Designing a nanobody against a pilus assembly protein

The target is a pilus assembly protein from Burkholderiales: MLALISLTAMAVMRAAQGVDSVASGMRIQLQAQQAAELALRWCERQLLQPNPAVTVHEPPDTGAIWERFDAWSGSMVLAATVPVELLSGAALPAYLPQCLAERRVLPGGGEVVDVTARGFSQNYQPDGLGRTRLGAAAWSQSTVLLAPIEP

The starting nanobody, numbered sequentially rather than by an antibody scheme: QVQLVESGGGLVQAGGSLRLACIASGRTFSRYTMAWFRQAPGKEREFVAAIGSLYGSTYYGESVKGRFTISRDNAKNTVYLQMNRLKPEDTAVYFCAAARPFSEYLDDPEEYDFWGQGTQVTVSS

All structures and binding outcomes here are computed predictions, not measurements from an assay.

What happens with Tyr55Phe/Phe102Leu, in CDR2 and CDR3? The modelled interaction gets much stronger, and this variant becomes the parent sequence. Phe55 keeps the backbone hydrogen bond to target Asp70 and the packing on Met76 and Leu78, and adds packing on Asp70 and Val77. This largely nonpolar patch may suit a ring without a hydroxyl. Leu102 still rests on target Trp66 and Trp139 and gains a main-chain hydrogen bond with Glu67, while binder Glu104 forms a salt bridge with target Arg14. Neither replacement can take sole credit.

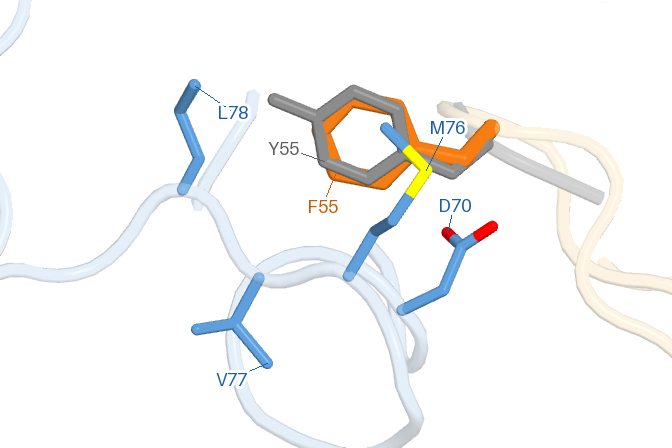
Tyr55Phe beside target Asp70, Met76, Val77 and Leu78, with the old side chain gray, the new one orange and target residues blue. These views use one predicted model apiece and draw its polar contacts as dashes; the text goes by what most predictions agree on, which may be fewer bonds.

How does CDR2 respond to Ser53Asp/Leu54Pro? Predicted affinity is far lower, with no reliable bound structure. In the parent sequence, Ser53 grazes target Arg68 and Asp70, and Leu54 lies against Arg68, Asp70, Ala71 and Leu78. Aspartate could repel Asp70, and proline both shortens the reach and constrains the backbone.

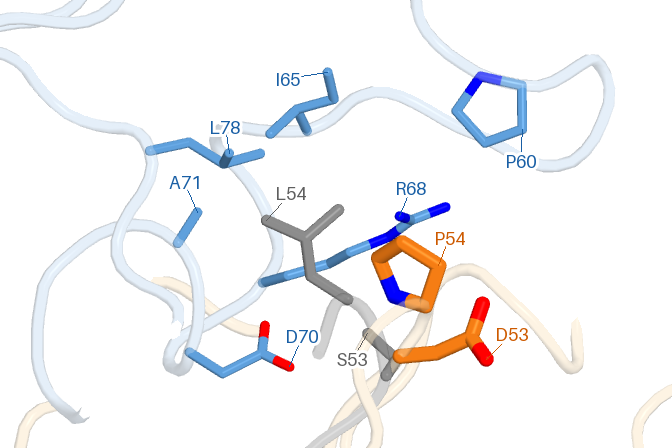
Ser53Asp/Leu54Pro with target Arg68, Asp70, Ala71 and Leu78.

What about Ser30Phe/Thr33Pro, in CDR1? The variant is predicted to bind much worse and cannot be placed with confidence. Phenylalanine cannot reproduce the side-chain hydrogen bonding that Ser30 offers target Asp61. Thr33 only brushes target Phe69, so any harm from proline may come through the nanobody's own fold.

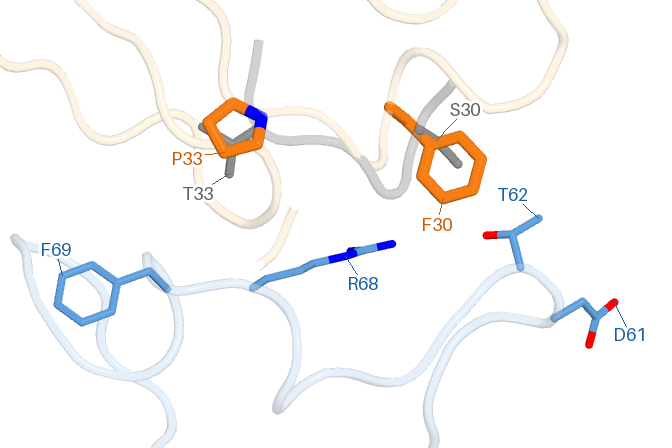
Ser30Phe/Thr33Pro with target Asp61, Thr62, Arg68 and Phe69.

Where does Leu102Val/Tyr105Asp take CDR3? The modelled interaction gets far weaker, leaving the binding mode uncertain. Valine may be too short to span target Trp66 and Trp139 as Leu102 does. Tyr105 lies along target Arg14, Gly130 and Arg131, and although aspartate complements the arginines in charge, it lacks the ring's broad surface.

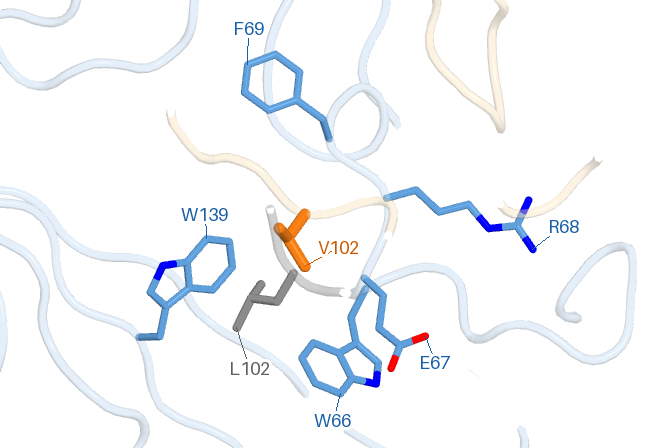
Leu102Val laid onto the parent sequence's pose, near target Trp66, Glu67 and Trp139.

And Leu54Trp/Tyr105Gln? Predicted affinity is again much lower, and no dependable complex emerges. Tryptophan may overfill the space Leu54 occupies between target Arg68, Ala71 and Leu78. Glutamine, like aspartate, takes away the ring that lies on the target's arginines.

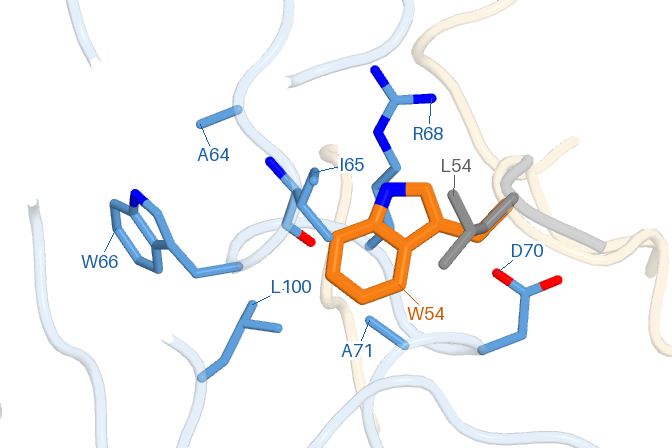
Leu54Trp laid onto the parent sequence's pose, near target Trp66, Arg68, Asp70 and Ala71.

What comes of Thr28Gln/Glu104Asp, in CDR1 and CDR3? This variant is predicted to bind worse. Gln28 turns a faint touch on target Thr62 into a hydrogen bond. Asp104, however, loses glutamate's salt bridge to target Arg14 and hydrogen bond to Trp139, and nearby binder Leu106 lets go of target Leu129. The charge is unchanged, which suggests that reach matters at 104.

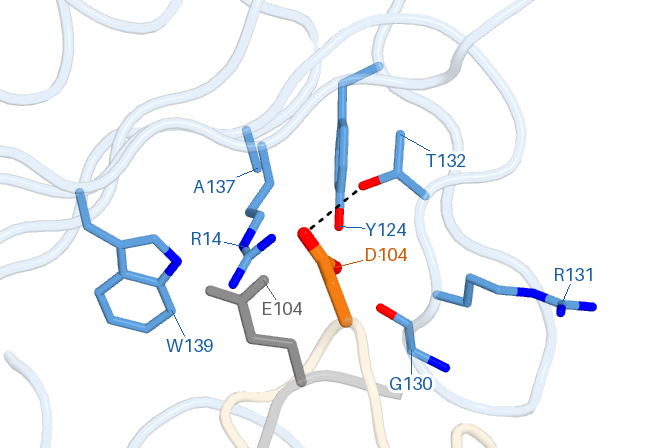
Glu104Asp with target Arg14, Arg131 and Trp139.

What does Ser57Thr/Asp113Ala do, in CDR2 and CDR3? The modelled interaction gets stronger, and both replacements enter the parent sequence. The contacts do not explain why. Ser57 rests against target Asp70, whereas Thr57 only skims Asp70 and Ser75 in this model, and position 113 makes no lasting contact before or after.

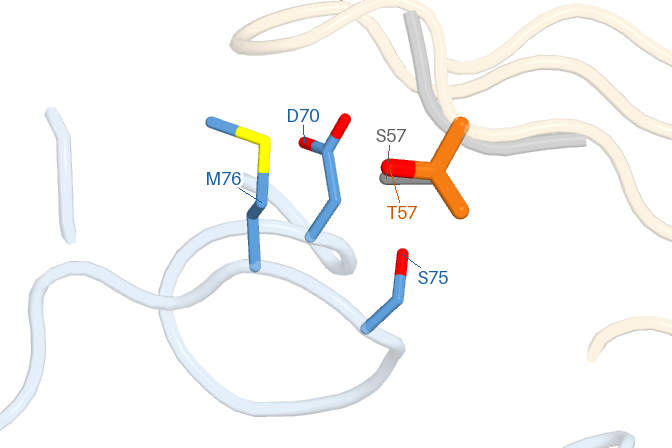
Ser57Thr with target Asp70, Ser75 and Met76.

What follows from Tyr59Trp/Leu102Phe, in the same loops? Predicted affinity is higher, so this is the new parent sequence. Trp59 gives up tyrosine's hydrogen bond to the backbone of target Ser73 but extends its packing from Phe69 to Asp70 and Leu129. The restored Phe102 keeps leucine's contacts, including the main-chain bond to target Glu67, and also reaches Val12. Binder Arg31 gains a salt bridge with Glu67. The larger rings probably cover more nonpolar surface, though their contributions cannot be separated.

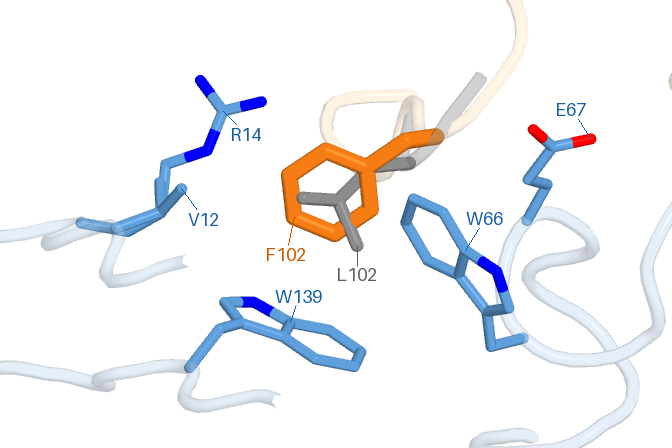
Leu102Phe with target Val12, Trp66, Glu67 and Trp139.

How does Gly52Asn/Pro101His fare, again in CDR2 and CDR3? It is predicted to bind far worse, with no trustworthy placement. Gly52 lies just within reach of target Asp70, where a side chain may not fit. Pro101 rests on target Glu67 and may help shape the loop that presents binder Phe102.

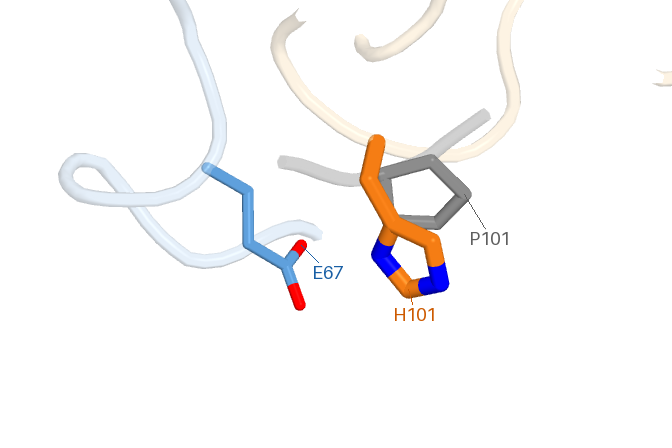
Pro101His laid onto the parent sequence's pose, beside target Glu67.

What is the effect of Ser103Arg/Glu111Asp, both in CDR3? The modelled interaction gets weaker. Arg103, like serine, scarcely meets target Phe69, and it finds no salt bridge. The shorter Asp111 loses glutamate's pairing with target Arg14. Binder Glu104 also loses its hydrogen bond to target Trp139 and approaches the like-charged Asp20. These changes apparently outweigh a new hydrogen bond from binder Tyr105 to that aspartate.

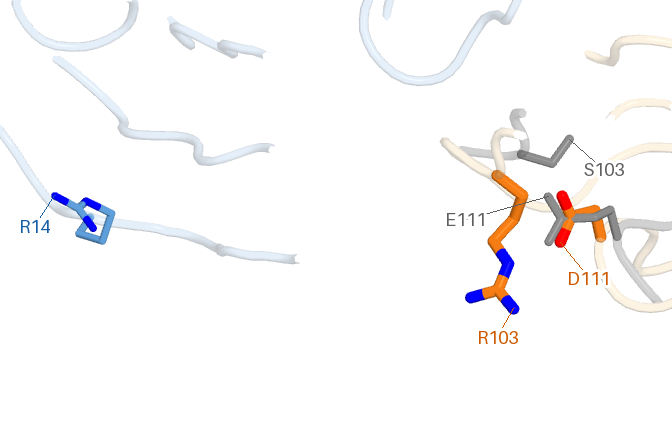
Ser103Arg/Glu111Asp with target Arg14.

What happens to CDR2 with Gly52Asn/Thr57Lys? Predicted affinity is much lower, and the complex is not confidently modelled. In the current parent sequence, Thr57 sits against target Asp70 and makes a backbone hydrogen bond to it. Lysine might in principle pair with that acid, but it comes with Asn52, a suspect shared with the Gly52Asn/Pro101His variant.

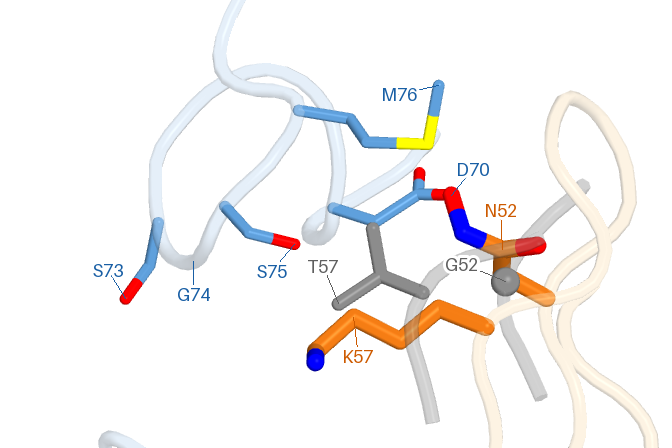
Gly52Asn/Thr57Lys with target Asp70, Ser73, Ser75 and Met76.

What about Phe55Lys/Phe102Val? The variant is predicted to bind much worse, without a settled binding mode. Lysine brings a charge to the greasy patch of target Met76, Val77 and Leu78, and valine offers Val12, Trp66 and Trp139 far less surface than a ring. Either could account for the loss.

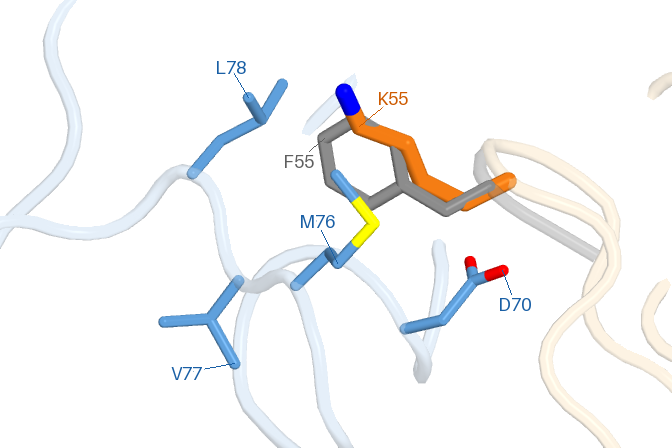
Phe55Lys with target Asp70, Met76, Val77 and Leu78.

Where does Gly52Pro/Asp108Glu lead? The modelled interaction gets far weaker, and no credible complex is found. Asp108, in CDR3, forms a salt bridge with target Arg131, which glutamate could conceivably keep. Exchanging flexible glycine for rigid proline beside target Asp70 seems the likelier cause.

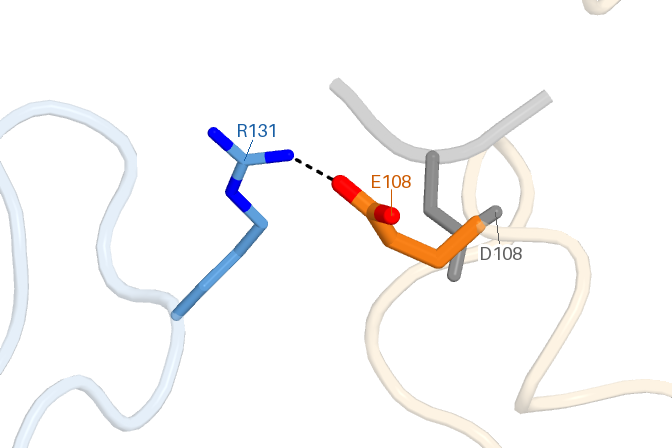
Asp108Glu with target Arg131.

And Gly52Arg/Pro101Tyr? Predicted affinity is far lower, with the nanobody's position unresolved. Arginine could attract target Asp70, but probably has no room, and tyrosine replaces the compact proline against target Glu67. Every replacement of Gly52 so far accompanies a large predicted loss, though none is tested alone.

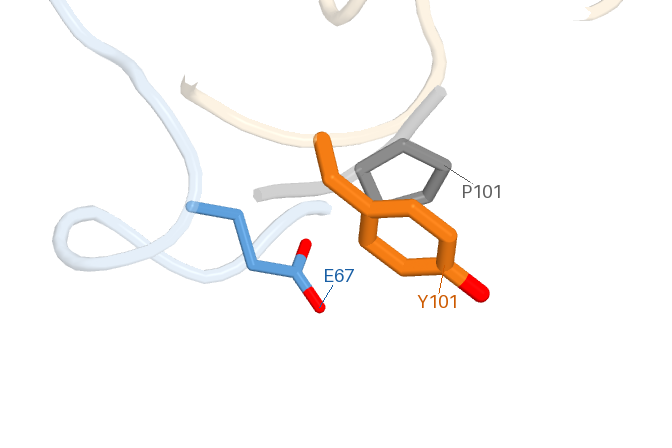
Pro101Tyr laid onto the parent sequence's pose, beside target Glu67.

How does Ser53Lys/Leu54Phe turn out? It is predicted to bind far worse and yields no convincing structure. Lysine puts a long, positive side chain where Ser53 skims target Arg68 and Asp70. Phenylalanine keeps position 54 hydrophobic, but together with the proline and tryptophan variants, the result suggests that the space by target Ala71 and Leu78 suits leucine's particular shape.

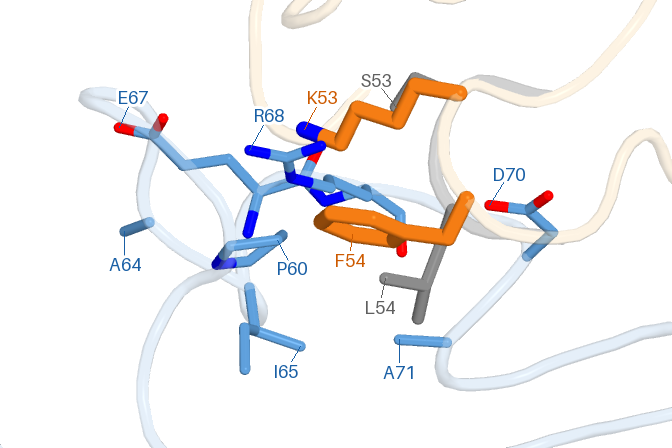
Ser53Lys/Leu54Phe laid onto the parent sequence's pose, near target Ile65, Arg68, Asp70 and Ala71.

What does Ser53Ala/Phe102Ser bring? The modelled interaction gets much weaker. Ala53 gains a backbone hydrogen bond to target Asp70, but binder Gly56 loses its own, and binder Leu54 slips off target Leu78. Ser102 keeps target Trp66 and Glu67 and adds a backbone hydrogen bond to Arg14, yet loses Val12 and Trp139. New hydrogen bonds apparently cannot make up for the lost nonpolar packing.

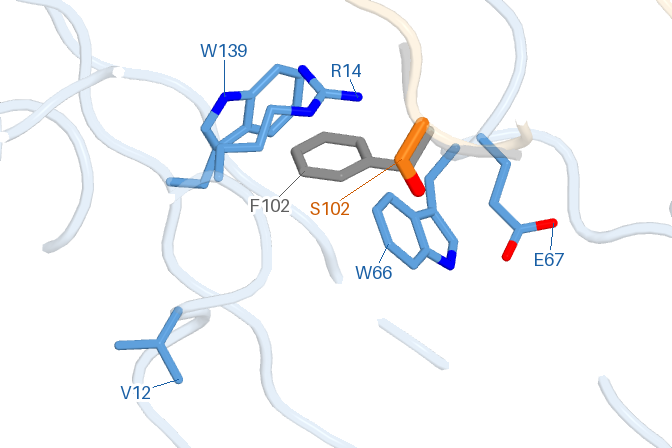
Phe102Ser with target Val12, Arg14, Trp66, Glu67 and Trp139.

What results from Phe102Ile/Glu104Lys? Predicted affinity is lower. Ile102 holds on to target Trp66 alone, losing Val12, Trp139 and the main-chain bond to Glu67. Lys104 reverses the charge that paired with target Arg14, loses Trp139, and only brushes Phe69, Leu129 and Gly130. Both replacements plausibly loosen the hold around Trp139.

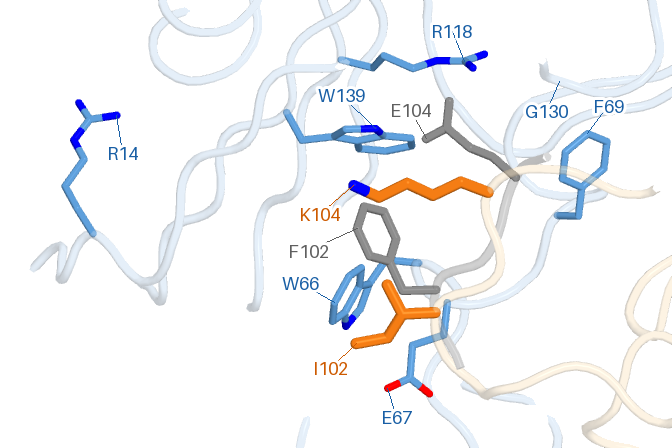
Phe102Ile/Glu104Lys with target Arg14, Trp66, Glu67, Phe69 and Trp139.

What becomes of CDR3 with Tyr105Leu/Leu106Pro? The variant is predicted to bind much worse, and its placement is unreliable. Leucine removes the flat ring lying along target Arg14, Gly130 and Arg131. Leu106 nestles against target Phe69 and Leu129 and makes a main-chain hydrogen bond with the latter, which proline, lacking an amide hydrogen, may disrupt.

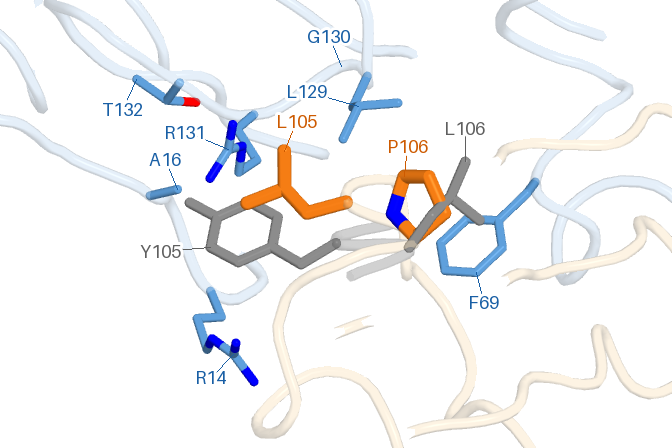
Tyr105Leu/Leu106Pro with target Arg14, Phe69, Leu129, Gly130 and Arg131.

The best design overall carries Tyr55Phe/Ser57Thr/Tyr59Trp/Asp113Ala, with position 102 back at its original phenylalanine. It is predicted to bind far better than the start, and its interface is modelled with confidence.

Its sequence: QVQLVESGGGLVQAGGSLRLACIASGRTFSRYTMAWFRQAPGKEREFVAAIGSLFGTTWYGESVKGRFTISRDNAKNTVYLQMNRLKPEDTAVYFCAAARPFSEYLDDPEEYAFWGQGTQVTVSS

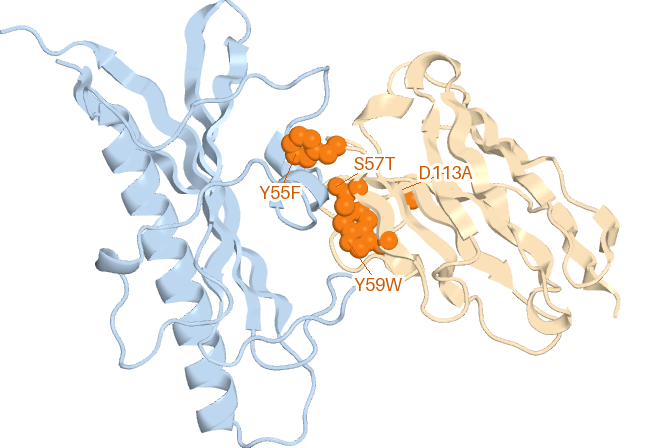
The whole final complex, with the target pale blue, the nanobody pale orange and the side chains that differ from the start as orange spheres.

What, then, does this target want from a binder? Replacements come in pairs here, so preferences at single positions are inferences. In CDR2, the predictions favor a backbone at 54 to 57 that hydrogen-bonds to target Asp70, with glycine at 52, serine at 53 and threonine at 57. They favor leucine at 54 against target Ala71 and Leu78, phenylalanine at 55 on Met76, Val77 and Leu78, and tryptophan at 59 across Phe69 and Leu129. In CDR1, Ser30 and Arg31 supply polar partners for target Asp61 and Glu67.

In CDR3, the predictions favor proline at 101, phenylalanine at 102 on target Val12, Trp66 and Trp139, tyrosine at 105 along the arginines, and leucine at 106 against Phe69 and Leu129. Acids answer the target's positive charges, with glutamates at 104 and 111 long enough to reach Arg14 and aspartates at 107 and 108 meeting Arg131. The predictions disfavor side chains at 52, aromatic rings at 54, small or beta-branched residues at 102, shortened or reversed charges facing Arg14, and new prolines in the contacting loops.